# Mutations in a minibinder against a GGDEF domain-containing protein

The binder covers a surface of helix, strand and loop on a GGDEF domain-containing protein from Pseudomonadota. A largely nonpolar helical face lies beside an exposed strand edge, with charged residues around the rim. All structures and binding outcomes described here come from computation rather than experiment.

Target sequence: MESLALHDALTGLPNRRLLFDRLELAIAHAHRNKSSIAVLYLDLDGFKQINDTLGHDAGDALLAMVANRLVSAVRQEDTVARLSGDEFVIALWEMNHTDHAGTLAAKLILALAQPYRIQGGDVSVTASIGVALYSPHGETAETLMKRADTALYEAKRKGRNGYCFAASLPERAMAHA

Starting binder sequence: MKKKTFPLKVELTFEDGTTKEVTVEVSADDPDGFNDVIVEEKPVRVRIPNFNPEEYKKFLEEQ

Modelled complex:
């Protein structure tokens, strides 16, 4: 039985520490093999309102059901982690084609939009996702996570219920202050 | 029994900043039409504008 030092108590998913350990190993392997990795940083649109309206037990049930849908959508070698609250991260190992990150993100958006049976009623949420790729968006776990988080922020600003690649950030903000 | 599909309006954004709206047909357990568009068009941002969760829920209940 794995300890709470490495897993989220509510969902049983890897926590931030285990995620980073796995990302570092995946990056080293991808570097040697000239393969790619994706980080998908996700949160639920409107999760605070679910807690405020239906209570924390309902929010916890929703998070557990979300975790199950995420795990069902990925391969066994991929990692699904819960970092805090409604924030989840998926690390895709050894991608042959970068299109796989986008198609998985689209699959997740639809899967997470399906209703949840909670406390005898149906609850619906949507998700926003930021995507960063090794190596064009970063070569360390910290950089990939930061770039995916920034892309997530852009997905939420641009209307939620969608995904955004780190390279898709608008404008040339980085080119000039 | 034949699976029904749900028409989904999807906004695609490309590297040059241009956007395009397309309609894709999806089924409850298979986003193949959505995947085909992503692989063919290769957008850098995708969102589902004006998503109607009640309409989607009704579609799912009819399956």
């Amino acid at each position: 039985m794995e300890s709470l030092a490495l897993h989220d108590a509510l969902t049983g998913l890897p926590n931030r520490r285990l995620l980073f350990d796995r990302l570092e190993l995946a990056i080293a392997h991808a570097h040697r093999n000239k393969s790619s990795i994706a980080v998908l940083y996700l949160d639920l649109d409107g999760f605070k309102q679910i807690n405020d309206t239906l209570g924390h037990d309902a929010g916890d049930a929703l998070l557990a059901m979300v975790a199950n849908r995420l795990v069902s959508a990925v391969r066994q070698e991929d990692t699904v982690a819960r970092l805090s609250g409604d924030e989840f991260v998926i690390a895709l190992w050894e991608m042959n084609h970068t299109d796989h990150a986008g198609t998985l993100a689209a699959k997740l958006i639809l899967a997470l939009a399906q209703p949840y049976r909670i406390q005898g009623g149906d609850v619906s949420v949507t998700a926003s996702i930021g995507v960063a790729l090794y190596s064009p968006h970063g070569e360390t776990a910290e950089t990939l996570m930061k770039r995916a988080d920034t892309a997530l922020y852009e997905a939420k600003r641009k209307g939620r219920n969608g995904y955004c690649f780190a390279a898709s950030l608008p404008e040339r903000a980085m080119a000039h202050a | 029994m034949k699976k029904k599909t749900f028409p989904l309006k999807v906004e695609l954004t490309f590297e040059d900043g241009t956007t395009k709206e397309v309609t894709v047909e999806v089924s409850a357990d298979d986003p193949d039409g959505f995947n085909d568009v992503i692989v063919e068009e290769k957008p850098v941002r995708v969102r589902i504008p004006n998503f109607n969760p009640e309409e989607y829920k009704k579609f799912l209940e009819e399956q």

The binder's third strand pairs with the target strand around Tyr163, its first helix lies against the target from Asp99 to Leu110, and its second helix reaches the target's Gln114 and Asp122. Each variant is built on and compared with the reference, the best design up to that point.

## Arg45 to Tyr

The variant has tyrosine in place of the binder's Arg45, a strand residue that rests on target Cys164 and close to the like charge of target Lys158. It is predicted to bind more weakly. Tyrosine keeps both contacts and removes the charge pairing, so the rigid ring may simply fit poorly here.

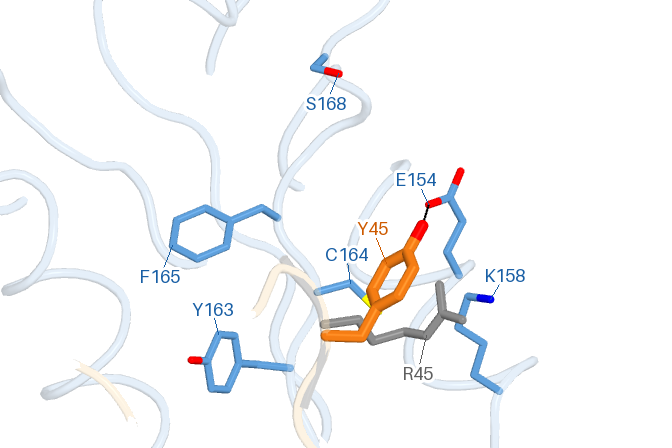
Tyrosine in place of Arg45 near target Lys158 and Cys164, with the old side chain gray, the new one orange and target residues blue. Only one of the repeated predictions is pictured each time, with dashes for its possible hydrogen bonds; a bond that most other predictions lack is treated as absent in the text.

## Ala28 to Asn, Phe34 to Leu, Val44 to Ile, Leu60 to Ala

The binder takes asparagine in place of Ala28, leucine in place of Phe34, isoleucine in place of Val44 and alanine in place of Leu60. On the target, Ala28 grazes Gln114, Leu60 packs against it, Phe34 covers Ala106 and Leu110, and Val44 bonds to Phe165 and Ser168.

Predicted binding is about the same, and the reference stays. Asn28 gains a backbone hydrogen bond to target Gln114, and Ile44 keeps the strand pairing. Binder Pro31 now meets target Leu110, while Leu8 and Leu34 leave it, and the contacts of position 44 with Ser168 and position 60 with Gln114 disappear. Gains and losses may offset each other.

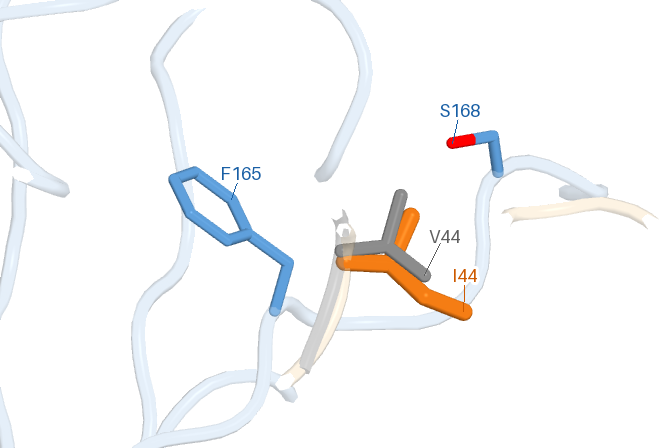
Isoleucine in place of Val44, with target Phe165 and Ser168.

## Asn35 to Leu

Here the first helix has leucine in place of Asn35, which touches target Thr103. The variant is predicted to bind more tightly and becomes the reference. Leu35 spans target Thr103, Ala106 and Lys107. It probably fits this face better, and leucine also favors a helix more than asparagine does.

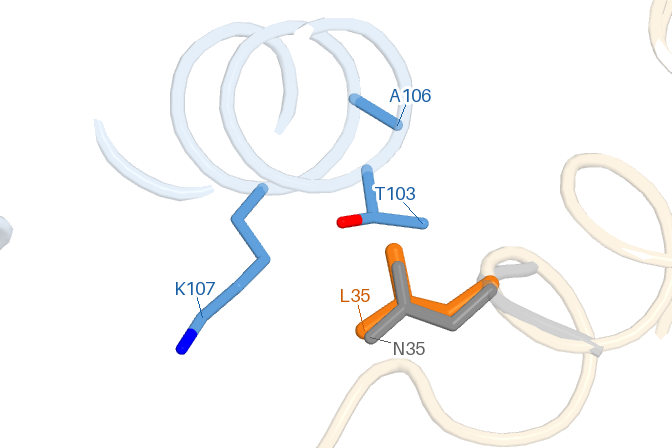
Leucine in place of Asn35, with target Thr103, Ala106 and Lys107.

## Glu15 to His, Ile38 to Leu, Leu60 to Asn, Glu61 to Asn

This variant has histidine in place of Glu15, leucine in place of Ile38, and asparagine in place of both Leu60 and Glu61. Glu15 makes no lasting contact, Ile38 sits on target Thr103, Leu60 skims target Gln114 and Pro115, and Glu61 lies near target Asp122.

It is predicted to bind much more weakly. Leu38 moves to target Tyr163, Asn60 only brushes Gln114, and Asn61 removes the like-charge pairing. Altered packing or a less stable second helix could be responsible, but the mutations cannot be separated.

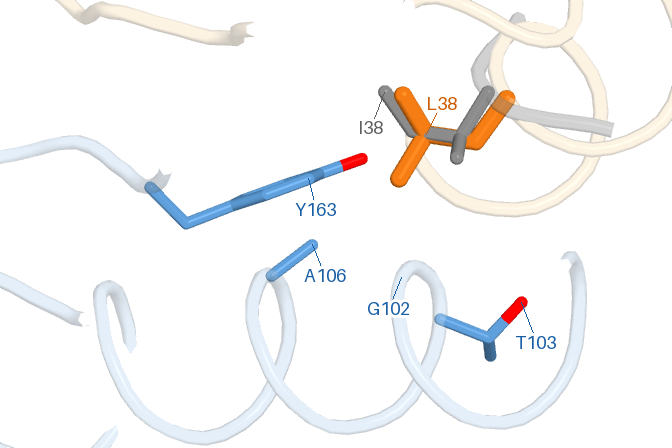
Leucine in place of Ile38, with target Thr103, Ala106 and Tyr163.

## Leu8 to Glu

The first strand receives glutamate in place of Leu8, which lies against target Leu110. The binder is predicted to bind far more weakly, and its placement on the target becomes uncertain. A charge in this nonpolar setting likely disrupts the interface, the binder's own core, or both.

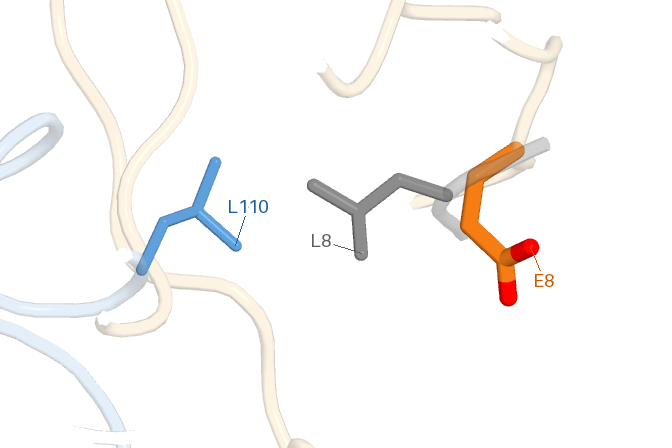
Glutamate in place of Leu8 beside target Leu110, with the variant laid onto the reference pose.

## Phe51 to Lys, Lys57 to Val

The mutations are lysine in place of Phe51, a loop residue on target Ala113, and valine in place of Lys57, which touches target Pro115 and forms a salt bridge with Asp122. Much weaker binding is predicted. Lys51 finds no stable partner, and Val57 meets target Gln114 and Pro115 without the salt bridge. Binder Ile38, Arg47 and Pro53 also lose contacts, suggesting a wider shift that either mutation could cause.

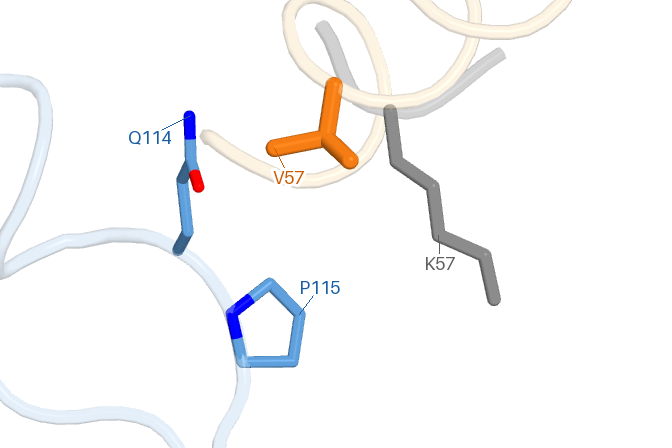
Valine in place of Lys57 near target Gln114 and Pro115, with the old binder laid onto the new pose.

## Val10 to Ile, Lys42 to Gly, Val44 to Glu, Arg45 to Ser

The binder has isoleucine in place of Val10, glycine in place of Lys42, glutamate in place of Val44 and serine in place of Arg45. Val10 is off the interface, Lys42 forms a salt bridge with target Asp99, Val44 pairs with target Phe165, and Arg45 touches target Lys158 and Cys164.

The variant is predicted to bind about as tightly and is not kept. The salt bridge and binder Ile38's contact with Thr103 are lost, but Glu44 preserves the backbone pairing. Ser45 hydrogen-bonds to target Lys158 without repelling it, which may compensate.

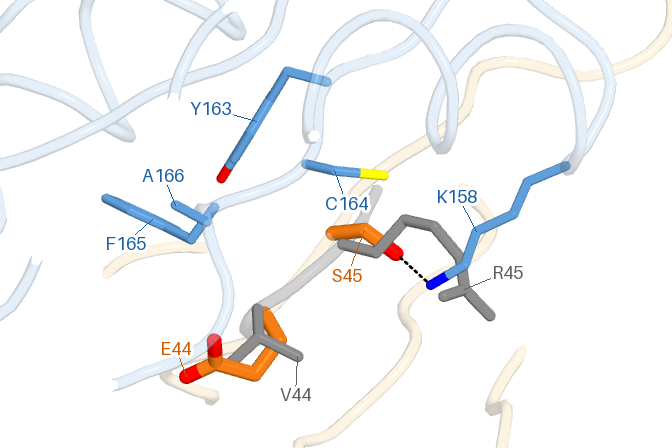
Serine in place of Arg45 and glutamate in place of Val44, with target Lys158, Cys164 and Phe165.

## Tyr56 to Ala

The second helix has alanine in place of Tyr56, which rests on target Gln114. This variant is predicted to bind more weakly. Ala56 no longer reaches the target, while binder Pro53 and Lys57 lose their contacts with target Ser124 and Pro115. The ring appears to help seat the helix.

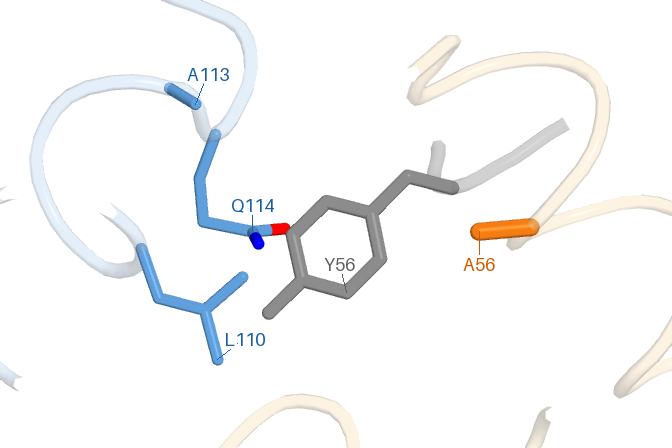
Alanine in place of Tyr56, with target Leu110, Ala113 and Gln114.

## Val44 to Pro, Val46 to Thr

The third strand takes proline in place of Val44 and threonine in place of Val46. These valines pair through their backbones with target Phe165 and Tyr163, respectively, and Val46 also packs against Tyr163. The variant is predicted to bind much more weakly, with no reliable pose. Proline lacks the amide hydrogen used in strand pairing and threonine adds polarity at a packed position, so either could be the cause.

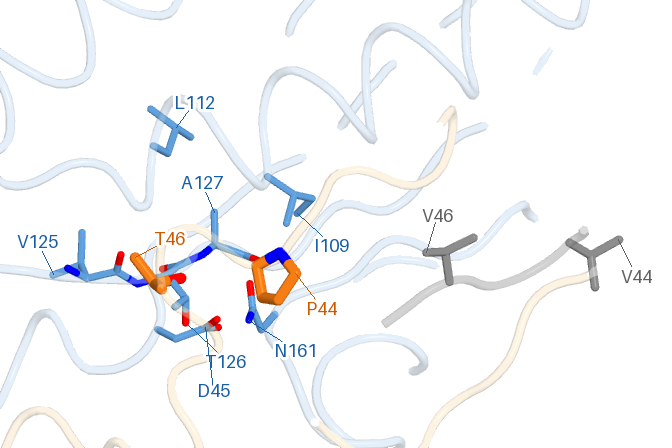
Proline in place of Val44 and threonine in place of Val46, laid onto the reference pose, with target residues including Ile109, Thr126 and Asn161.

## Lys3 to Arg, Phe34 to Leu

This variant combines arginine in place of Lys3, which is off the interface, with leucine in place of Phe34, which covers target Ala106 and Leu110. It is predicted to bind more tightly, and both mutations enter the reference.

Arg3 makes no contact, and Leu34 keeps both partners. Binder Ile38 gains target Tyr163, while Ile48 and Pro53 lose target Ile109 and Ser124. The smaller side chain may let the helix settle differently, though the contacts do not clearly explain the gain.

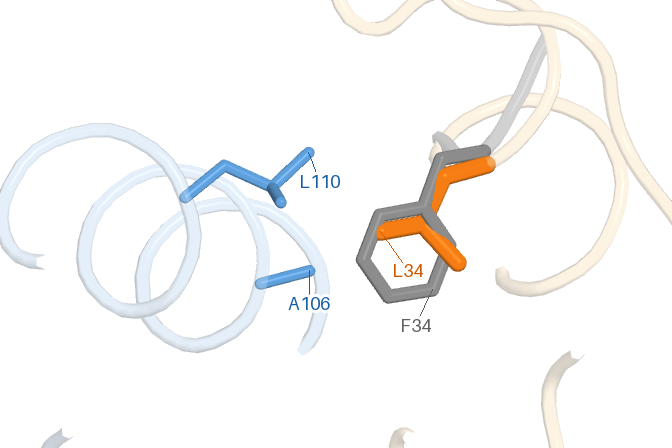
Leucine in place of Phe34, with target Ala106 and Leu110.

## Val44 to Ile, Tyr56 to Leu

The binder has isoleucine in place of Val44, paired with target Phe165, and leucine in place of Tyr56, which now touches target Ala113 and Gln114. Predicted binding is far weaker. Ile44 keeps its pairing and binder Pro53 regains target Ser124, but Leu56 reaches only Ala113. Since Ile44 was tolerated in an earlier combination and Ala56 was unfavorable alone, loss of the tyrosine is the likelier cause.

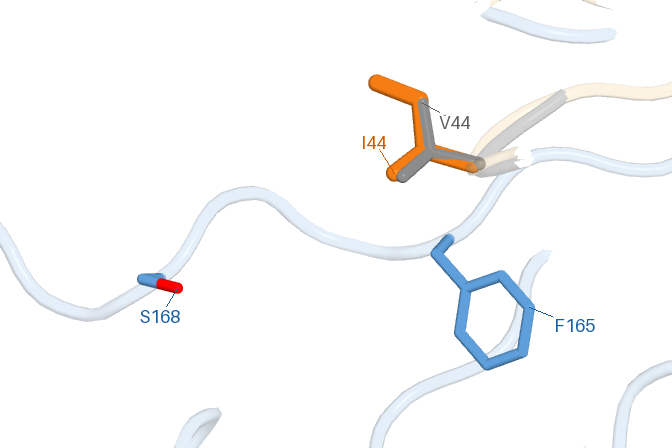
Isoleucine in place of Val44, with target Phe165 and Ser168.

## Lys4 to Glu, Ser27 to Gly, Asp29 to Asn, Arg45 to Ala

The variant has glutamate in place of Lys4, glycine in place of Ser27, asparagine in place of Asp29 and alanine in place of Arg45. The first three are loop positions without lasting target contacts, while Arg45 touches target Lys158 and Cys164.

It is predicted to bind more tightly, and all four mutations carry forward. Asn29 hydrogen-bonds to target Gln114, and Ala45 keeps Cys164 while removing the charge beside Lys158. Binder Leu35 loses target Lys107. The new bond and the small, neutral side chain may both help, but neither is tested alone.

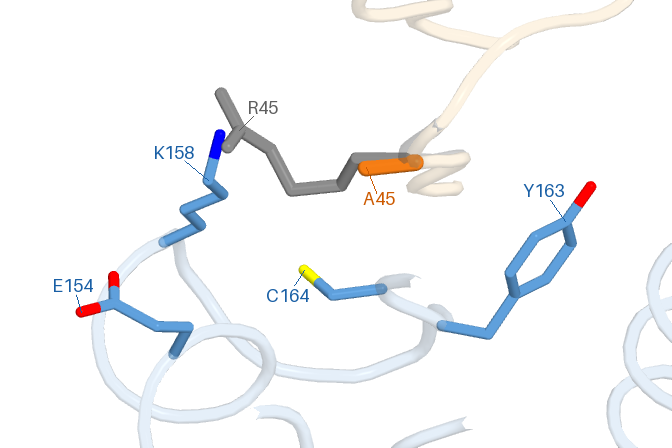
Alanine in place of Arg45, with target Lys158, Tyr163 and Cys164.

## Lys42 to Thr, Val44 to Trp

The mutations are threonine in place of Lys42, the salt-bridge partner of target Asp99, and tryptophan in place of Val44, which pairs with target Phe165. The binder is predicted to bind much more weakly and cannot be placed with confidence. An earlier variant tolerated losing this salt bridge, so the bulk of tryptophan is the stronger suspect.

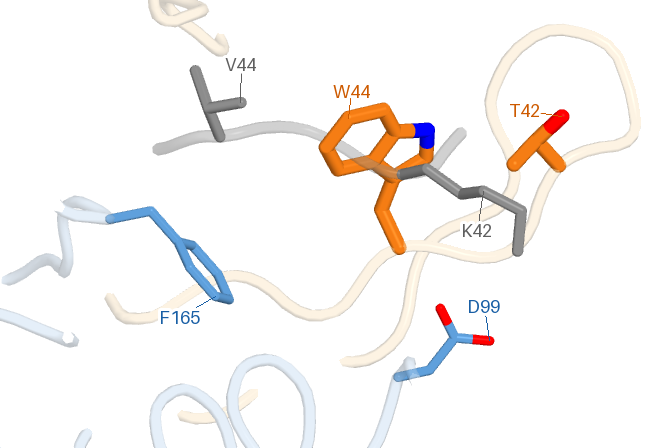
Tryptophan in place of Val44 and threonine in place of Lys42, laid onto the reference pose, with target Asp99 and Phe165.

## Arg47 to Asn, Asn50 to Gly

Here the binder has asparagine in place of Arg47 and glycine in place of Asn50. Arg47 hydrogen-bonds to the backbone of target Lys158 and packs against Lys158 and Gly159, while Asn50 has no regular partner.

Predicted binding is essentially unchanged, and the reference stands. Asn47 only brushes the target, binder Ile48 loses a hydrogen bond to target Asn161, and Ile38 leaves Thr103. New packing of binder Leu35 on Lys107 and Ala45 on Lys158 may balance these losses.

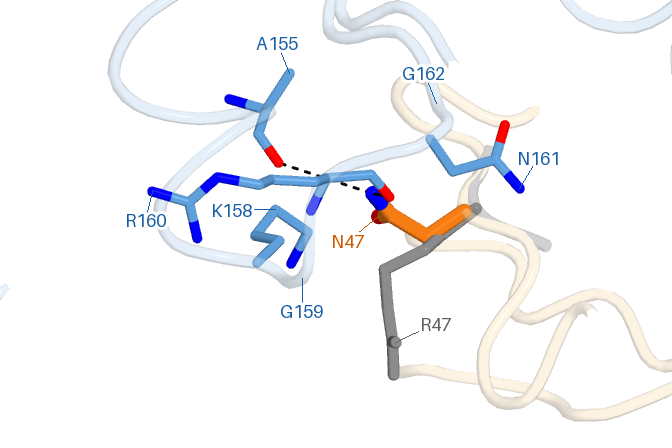
Asparagine in place of Arg47, with target Lys158, Gly159, Arg160, Asn161 and Gly162.

## Pro43 to Leu, Arg47 to Tyr

This variant has leucine in place of Pro43, which grazes target Tyr163 and Phe165, and tyrosine in place of Arg47, which holds target Lys158 and Gly159. It is predicted to bind far more weakly. Leu43 just reaches Phe165, Tyr47 lies on target Ala155 and Lys158 without the hydrogen bond, and binder Lys42 loses its salt bridge. Both bonds were dispensable in other variants, which points instead to ring bulk or a changed loop shape.

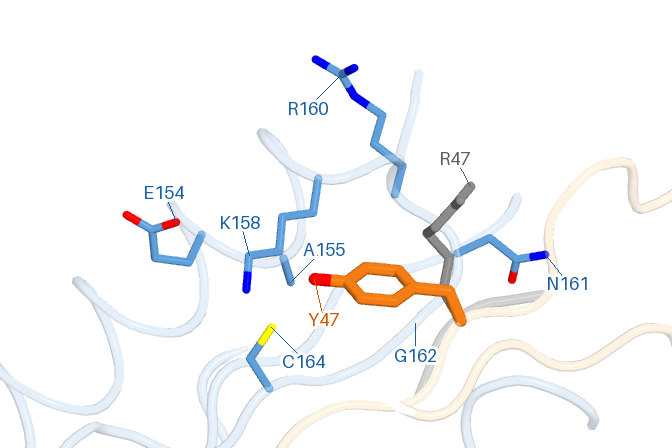
Tyrosine in place of Arg47, with target Ala155, Lys158 and Asn161.

## Leu35 to Gln

The first helix takes glutamine in place of Leu35, which now touches only target Thr103. The variant is predicted to bind about equally well and is not retained. Gln35 packs against Thr103 and hydrogen-bonds to its backbone, while binder Val26 and Pro31 gain target Leu110 and Lys107. Leucine's earlier advantage over asparagine may therefore reflect shape or helix preference more than hydrophobicity.

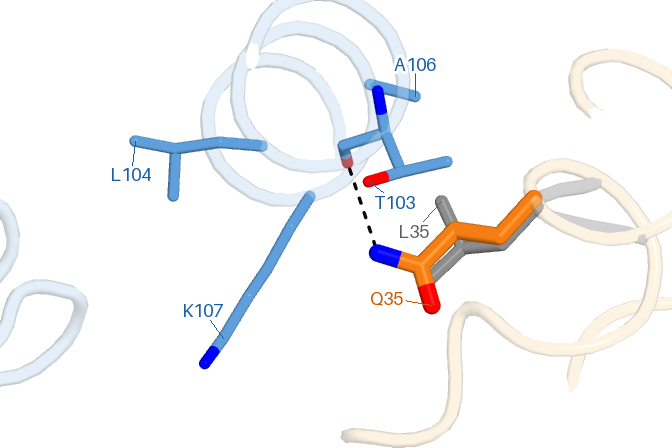
Glutamine in place of Leu35, with target Thr103, Ala106 and Lys107.

## The resulting design

The best design carries Arg3, Glu4, Gly27, Asn29, Leu34, Leu35 and Ala45. It is predicted to bind much more tightly than the starting binder, with a confidently modelled interface.

Final binder sequence: MKRETFPLKVELTFEDGTTKEVTVEVGANDPDGLLDVIVEEKPVAVRIPNFNPEEYKKFLEEQ

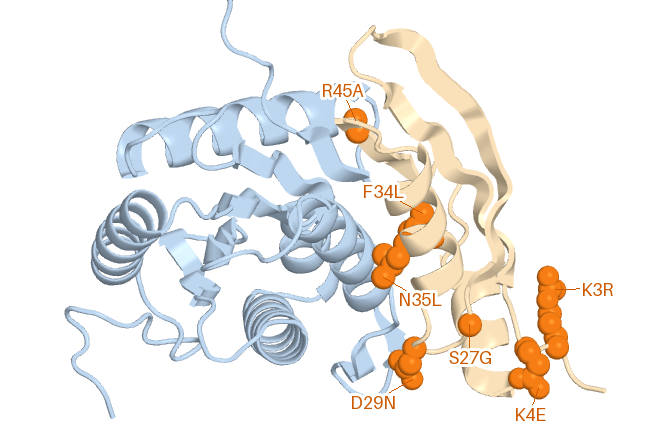
The final complex, with the target pale blue, the binder pale orange and the side chains that differ from the start as orange spheres.

## What the target wants from a binder

The predictions favor a binder strand whose positions 44, 46 and 48 pair with target Phe165, Tyr163 and Asn161. Position 44 accepts valine and, in combinations, isoleucine or glutamate. Position 45 appears to suit a small, uncharged residue beside target Lys158.

On the target's helical face, the favored design places binder Leu8 on Leu110, Leu34 on Ala106 and Leu110, and Ile38 on Thr103 and Tyr163. Leucine and glutamine both serve at position 35. Around target Ala113 and Gln114, the predictions favor the ring of Tyr56, accompanied by Phe51 and a hydrogen bond from Asn29. Binder Lys57 pairs with target Asp122 and is best retained, whereas the salt bridge from Lys42 to Asp99 appears less essential.

The clearest mutations to avoid are glutamate at binder position 8, tyrosine at 45 and alanine at 56. Proline or tryptophan at 44, threonine at 46, tyrosine at 47 and leucine at 56 also warrant caution, although each is seen only alongside another mutation.